Mutating a nanobody against an ATP synthase subunit

The target is an ATP synthase subunit from Ketogulonicigenium vulgare, or possibly one domain of it.

Target sequence: MWAGDGNRSLEVRVSFDRLYAYKPEVLLSLAAVDSAREQNLRYDLRVKDVDTNGFTIHFATWSDTRISLATVSWFAFGTAQ

Starting nanobody, numbered sequentially along its chain: QVQLVESGGGSVQAGGSLRLSCAASGSTLRNYVVGWFRQAPGKEREGVAALLPAFGTTYYADSVKGRFTVSLDNAKNTVYLQMNSLKPEDTALYYCAAVRFTVNQEVDDDSFDYWGQGTQVTVSA

Predicted complex (target, then binder):
């Protein structure tokens, strides 16, 4: 996210270490972010593709925003298999 | 580290309401994921509701969604389960349970470390 301009996105897949019987609920939180001081910080953080095996973190930015680091924390809750 | 005591169970007719309490001692519940579970005779224990106090987030089983509400009173270190529109199938022994909250955590029915003794809820037709 540091380099470039315009619409940019990253997806990261997280695999669960435990077995859920049904897709769990997943919460995301931005725990840290390091962005350039001269541009506005813009981000969209979403959970995608939740299933019994994992979920995808979708992190997007746009315009002239520059992000060198983002740390995402998460929490999953569901029914055991 | 945390001790849990349920109360508020009893008998009620279908359509009635009860409020269960789960009083905690030894540690503040703000540091825990708190769940309500129930077990009917001859059946497996099932999760009913959960509360993540640090974020104020709640989760409900589909069978109770819209009828049950979980809440926390921080001053009393007590979690409540408000049960409305009760049905005979809600008859069970109800437990509160807790596990310490951490980030990047996967929680399910088997994750809970601390359990209360349970309180009986009986709903007659």
């Amino acid at each position: 996210m540091w380099a470039g301009d315009g619409n940019r996105s990253l997806e990261v897949r997280v695999s669960f270490d435990r077995l859920y019987a049904y897709k769990p609920e997943v919460l995301l939180s931005l725990a840290a972010v390091d962005s350039a001081r001269e541009q506005n910080l813009r981000y969209d953080l979403r959970v995608k593709d939740v299933d019994t095996n994992g979920f995808t973190i979708h992190f997007a930015t746009w315009s002239d925003t520059r992000i060198s680091l983002a740390t995402v924390s998460w929490f999953a809750f569901g029914t055991a298999q | 580290q945390v001790q849990l005591v349920e109360s508020g169970g009893g008998s009620v007719q279908a359509g009635g309401s009860l409020r269960l309490s789960c009083a905690a001692s030894g540690s503040t519940l703000r540091n825990y994921v708190v769940g309500w579970f129930r077990q009917a005779p001859g059946k497996e224990r099932e999760g009913v509701a959960a509360l993540l106090p640090a974020f104020g987030t709640t989760y409900y089983a589909d069978s109770v969604k819209g009828r049950f509400t979980v809440s926390l009173d921080n001053a009393k270190n007590t979690v409540y389960l408000q049960m409305n529109s009760l049905k005979p199938e809600d008859t069970a022994l109800y437990y509160c349970a807790a596990v310490r909250f951490t980030v990047n955590q996967e929680v399910d029915d088997d994750s809970f470390d601390y359990w209360g003794q349970g309180t009986q809820v009986t709903v007659s037709a």

All structures and binding effects described here are computed predictions, and none is measured.

Q: The starting nanobody is the first parent sequence. What does Q105->L + E106->Y + D108->M, in its CDR3 loop, do?

A: Predicted affinity is lower, and the variant is dropped. In the parent sequence, Q105 pairs backbones with target A76, E106 hydrogen-bonds to the backbone of target D17 and R18, and D108 forms a salt bridge with that arginine. More hydrophobic side chains may suit this polar loop poorly, but the variant has no reliable modelled position to confirm it.

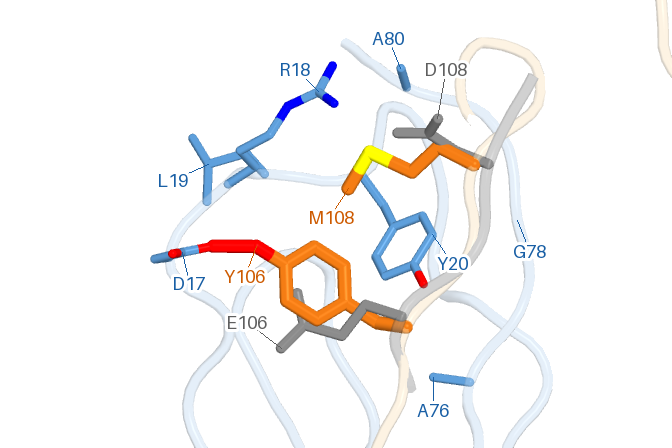
E106->Y + D108->M near target D17, R18 and Y20, with old side chains gray, new ones orange and target residues blue. In every panel, a dashed line is a polar contact in that particular model; the description keeps to bonds found in a majority of the models.

Q: How does the binder fare with N104->I + D108->V, both in CDR3?

A: It comes out far behind in the prediction, so the parent sequence stays. N104 hydrogen-bonds to target W74 through both backbone and side chain, while D108 pairs with target R18. Isoleucine and valine offer neither side-chain hydrogen bonds nor charge. The new complex is too uncertain to show which mutation matters more.

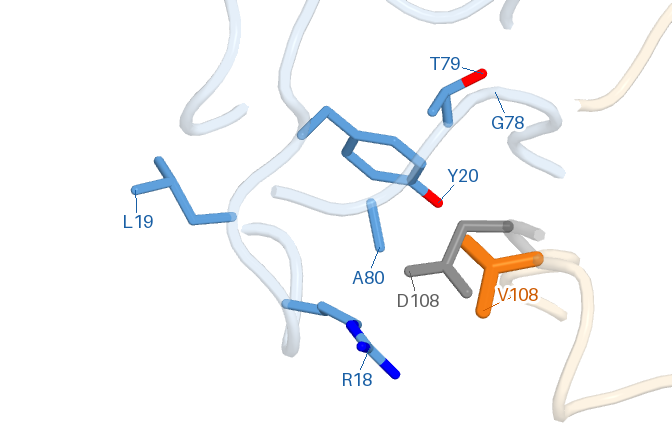
D108->V beside target R18, Y20 and A80.

Q: What follows from T57->F + D109->E, in CDR2 and CDR3 respectively?

A: The modelled interaction gets stronger, and this variant becomes the parent sequence. T57 rests on target L27, whereas F57 reaches target E25 and F75, and binder F55 now meets L27. E109 keeps the contact with target T79 and adds a hydrogen bond to the backbone of target A80, though binder D108 leaves target Y20. The broader ring, the longer acid or both could be responsible.

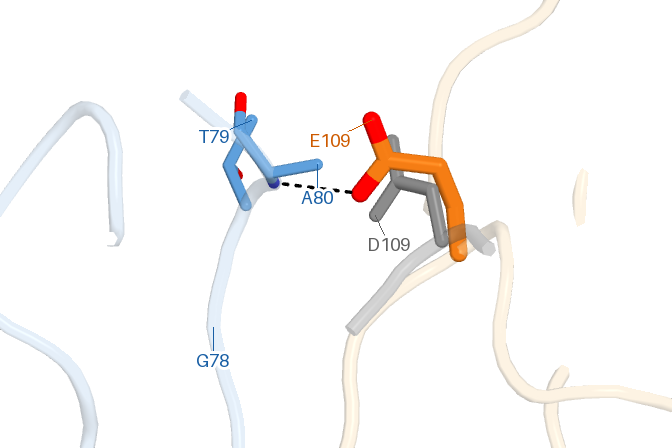
D109->E alongside target G78, T79 and A80.

Q: Where does the CDR3 pair F101->L + N104->T leave the binder?

A: Predicted affinity is much lower, and neither mutation is kept. Leucine replaces a ring that lies against target F75, and threonine replaces the amide bonded to target W74. Lost aromatic packing or a branched side chain at 104 may be costly, but no dependable arrangement of the complex emerges to check either idea.

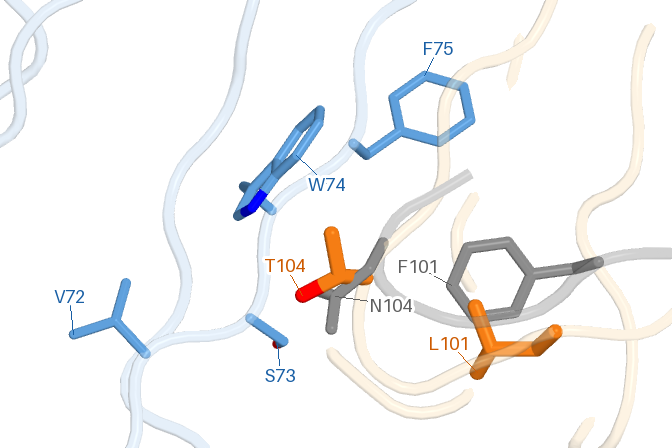
F101->L + N104->T by target S73, W74 and F75.

Q: What is the effect of L52->V + E106->Q, in CDR2 and CDR3?

A: The variant comes out far ahead in the prediction and is the new parent sequence. V52 touches target F75 as leucine does. Q106 keeps the hydrogen bonds to the backbone of target D17 and R18, giving up a salt bridge with R18 but also removing a negative charge beside D17. Relief of that repulsion is a plausible reason. However, binder F55 also spreads onto target S29, W74 and F75, so neither mutation can take sole credit.

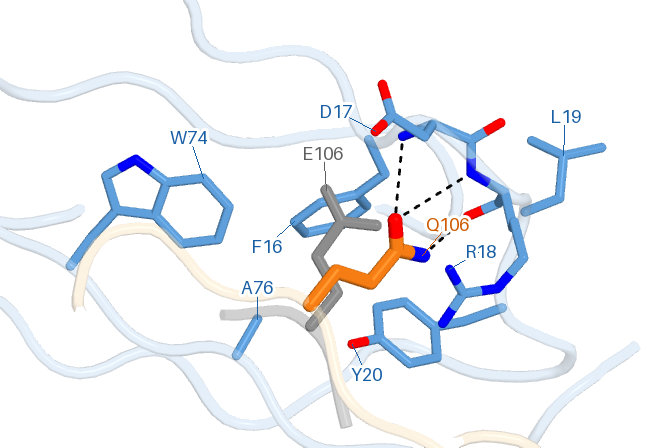
E106->Q among target F16, D17, R18 and Y20.

Q: What happens with Q106->M + V107->S, at adjacent CDR3 positions?

A: The modelled interaction gets much weaker, and the variant is set aside. M106 still lies against the target loop but makes none of glutamine's hydrogen bonds to D17 and R18. S107 retains valine's backbone bonds, yet offers target F75 and F77 a smaller, polar surface. Binder F55 also loses its recently gained contacts. The likely lesson is that 106 needs polarity, 107 needs hydrophobic bulk, or both.

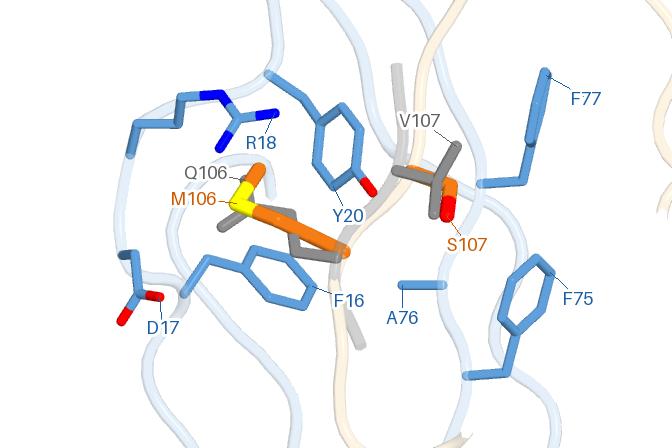
Q106->M + V107->S with target D17, R18, F75 and F77.

Q: How does F55->Y + D108->G, in CDR2 and CDR3, compare with the parent sequence?

A: It comes out behind in the prediction and is not kept. F55 spans target L27 to S29 and S73 to F75, while tyrosine holds only L27, S29 and F75. Glycine loses the salt bridge to target R18, although binder D110 forms one instead. Binder F57 also slips off target F75 and F77, so thinner packing may contribute.

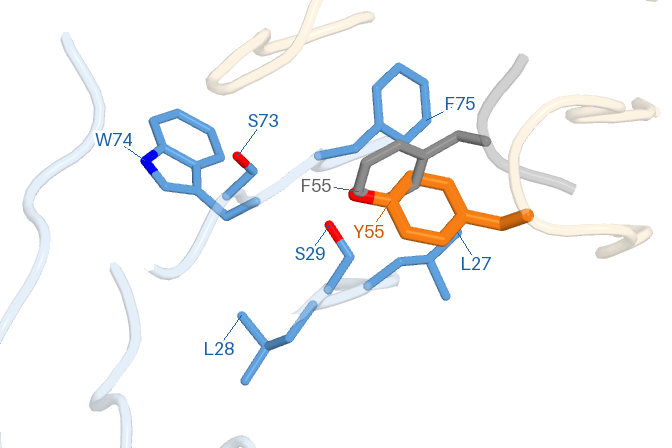
F55->Y over target L27, S29, W74 and F75.

Q: What does F101->G + D108->Y do within CDR3?

A: Predicted affinity is far lower, leaving the parent sequence in place. Glycine removes the side chain that meets target F75, and tyrosine puts a bulky neutral ring where an acid pairs with target R18. Either could hurt, but the variant cannot be placed on the target with any certainty.

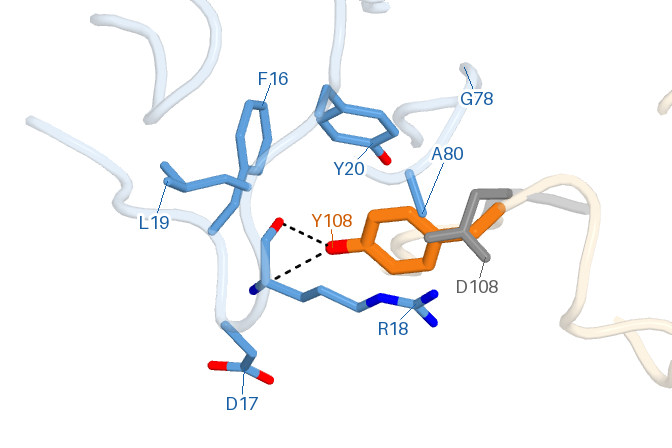
D108->Y near target R18, Y20 and A80.

Q: What comes of F55->E + D108->L + F112->L, the first in CDR2 and the others in CDR3?

A: The modelled interaction is much weaker, and all three are discarded. E55 trades a broad aromatic contact for a hydrogen bond to target S29. L108 touches target R18, Y20 and A80, while the salt bridge passes to binder D110. L112 no longer reaches target F77, which binder F57 also leaves. Uncovering the target's hydrophobic strands probably outweighs the new polar contacts.

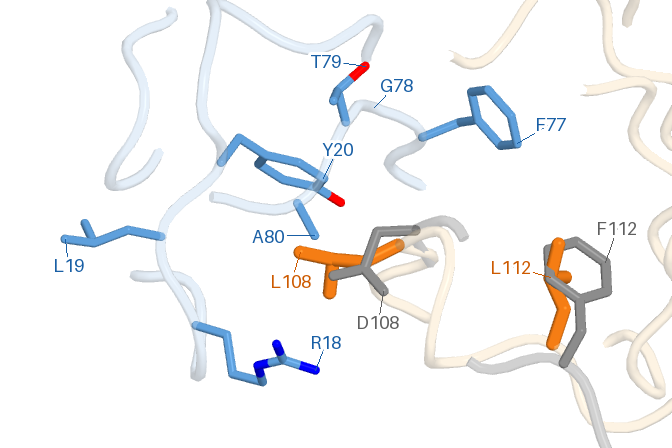
D108->L + F112->L around target R18, Y20, F77 and A80.

Q: How does the binder respond to V103->L + D108->M + S111->E, all in CDR3?

A: It falls far behind in the prediction, and the parent sequence stands. Beforehand, V103 touches target S73, while D108 and S111 engage target R18 through a salt bridge and a hydrogen bond. Glutamate could in principle pair with that arginine, but without a trustworthy model of the complex, the cause of the loss stays open.

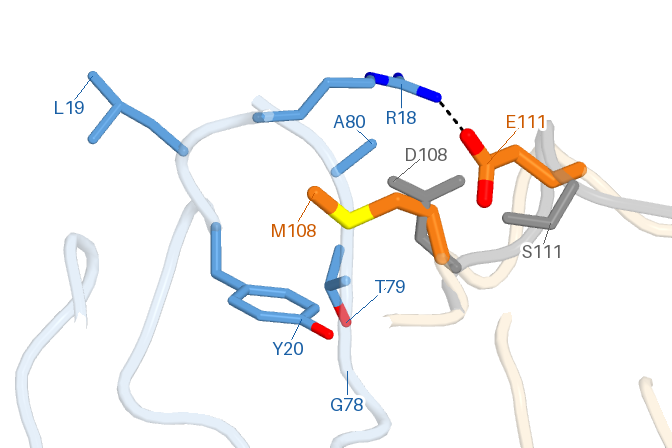
D108->M + S111->E close to target R18, Y20 and A80.

Q: What is the result of V103->W + V107->I in CDR3?

A: Predicted affinity is about the same, and the parent sequence is retained. I107 reproduces valine's contacts, including those with target F75 and F77. W103 extends beyond target S73 to L27, S29, W74 and F75, but binder F55 loses the last three. The two rings seem to compete for one patch, which would explain the lack of net gain.

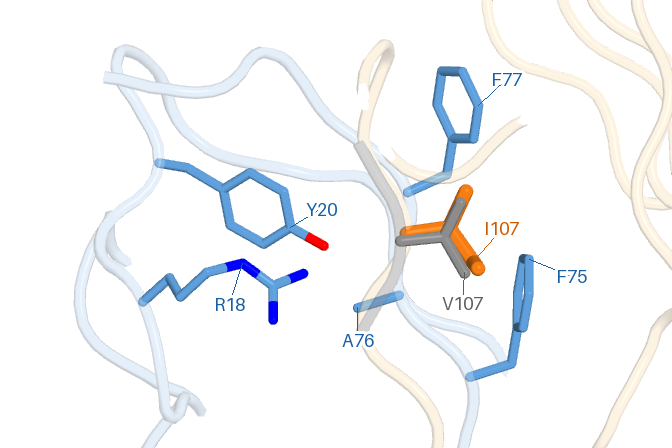
V107->I against target Y20, F75, A76 and F77.

Q: Where does Q106->D + E109->P, again in CDR3, land?

A: Far behind in the prediction, so it is not carried forward. Q106 bonds to the backbone of target D17 and R18, and E109 to that of target A80. Aspartate is shorter than glutamine and brings back negative charge near D17, while proline cannot mimic glutamate's side chain. Both are plausible causes, though the variant's own contacts are too uncertain to read.

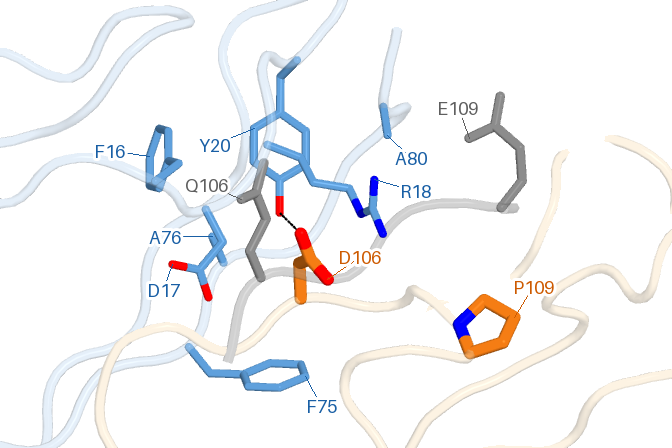
Q106->D + E109->P with target D17, R18 and A80.

Q: What about Y59->W + V103->P + D110->N, the first in CDR2 and the others in CDR3?

A: Predicted affinity is higher, and all three enter the parent sequence. W59 sits on target F77 as tyrosine does, P103 loosens the contact with target S73, and N110, like aspartate, only grazes target A80. Binder Q105 gains a backbone hydrogen bond with target W74, which binder Q106 now touches too, while binder F55, F57 and F112 each lose some packing. Proline may shape the loop for strand pairing, but its effect is not isolated.

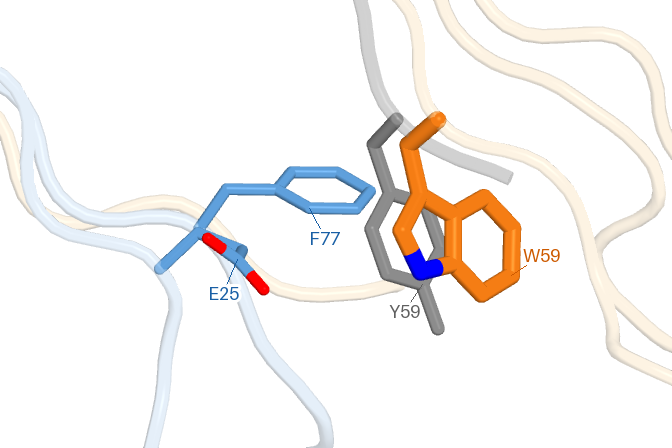
Y59->W next to target E25 and F77.

Q: What does A54->S + N104->P, in CDR2 and CDR3, do?

A: The prediction is roughly level, so the parent sequence is unchanged. Binder position 54 has no lasting target contact either way. P104 still leans on target W74 but loses all of asparagine's hydrogen bonds to it. Those bonds appear dispensable in this setting, perhaps offset by a stiffer loop or by binder F57 and F112 regaining target F75 and F77, respectively.

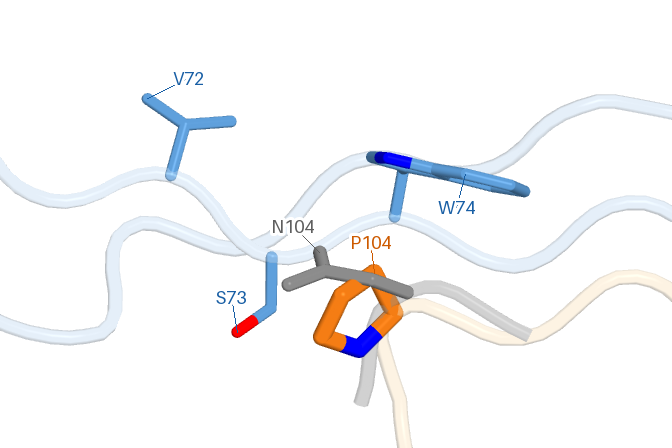
N104->P beside target V72, S73 and W74.

Q: How does F55->N + W59->Q + E109->P, spanning CDR2 and CDR3, turn out?

A: The modelled interaction gets far weaker, and the variant is dropped. N55 merely brushes target L27, where phenylalanine covers L27, L28, S29 and F75. Q59 still meets target F77 but without a ring, and P109 loses the hydrogen bond to target A80. Reduced hydrophobic cover is a likely cause, although the proline may share the blame.

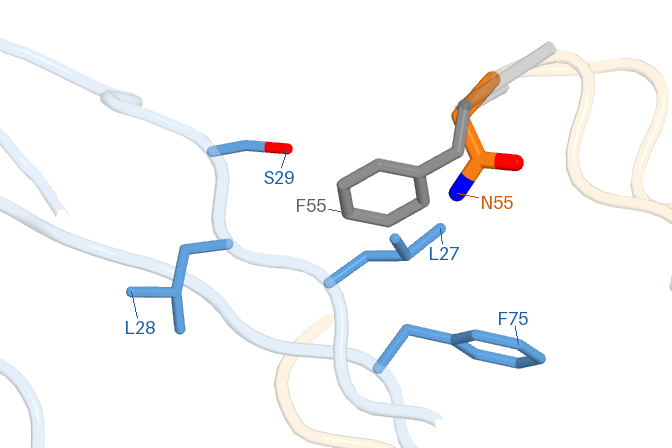
F55->N facing target L27, L28, S29 and F75.

Q: What is predicted for N104->E + D108->E in CDR3?

A: Predicted affinity is much lower, and the parent sequence remains. E104 keeps the backbone pairing and packing with target W74 but loses the side-chain hydrogen bonds. E108 preserves the salt bridge with target R18 and adds contact with target Y20. Since proline at 104 sheds those bonds without a net penalty, the contacts do not readily explain the drop. The added charge at 104 or the extra length at 108 may be unfavorable.

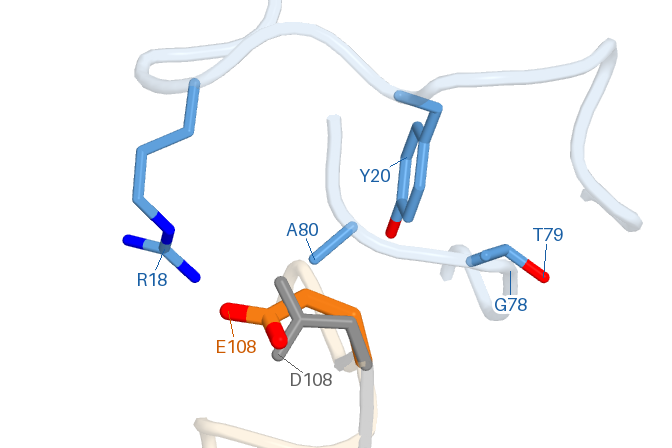
D108->E near target R18, Y20 and A80.

The best design overall carries L52->V + T57->F + Y59->W + V103->P + E106->Q + D109->E + D110->N. It comes out far ahead of the start in the prediction, with a confidently modelled interface.

Final sequence: QVQLVESGGGSVQAGGSLRLSCAASGSTLRNYVVGWFRQAPGKEREGVAALVPAFGFTWYADSVKGRFTVSLDNAKNTVYLQMNSLKPEDTALYYCAAVRFTPNQQVDENSFDYWGQGTQVTVSA

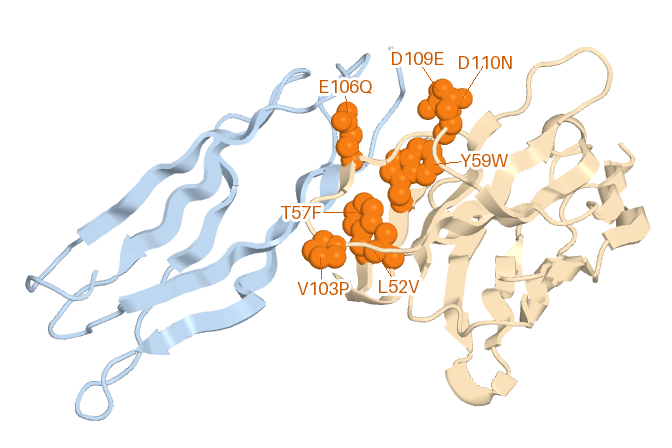
The whole final complex, with the target pale blue, the binder pale orange and side chains that differ from the start as orange spheres.

The predictions favor a binder whose CDR3 backbone, at 104, 105 and 107, pairs with target W74, A76 and G78, while hydrophobic side chains cover target L27, F75 and F77. Rings at binder 55, 57, 59 and 101 supply much of that cover, together with valine or isoleucine at 107. Facing the target's loops, they favor a neutral hydrogen-bonding glutamine at 106 beside target D17, aspartate at 108 for target R18, and glutamate at 109 for target A80.

They disfavor variants that shrink the rings at binder 55 or 101, place an acid at 104 or 106, make 107 polar or put proline at 109. Variants with isoleucine or threonine at 104 or methionine at 106 also fall behind, as does every one that replaces D108, even with glutamate. Extra bulk at 103 brings no evident gain. Because every variant combines mutations, each of these preferences for a single position remains an inference.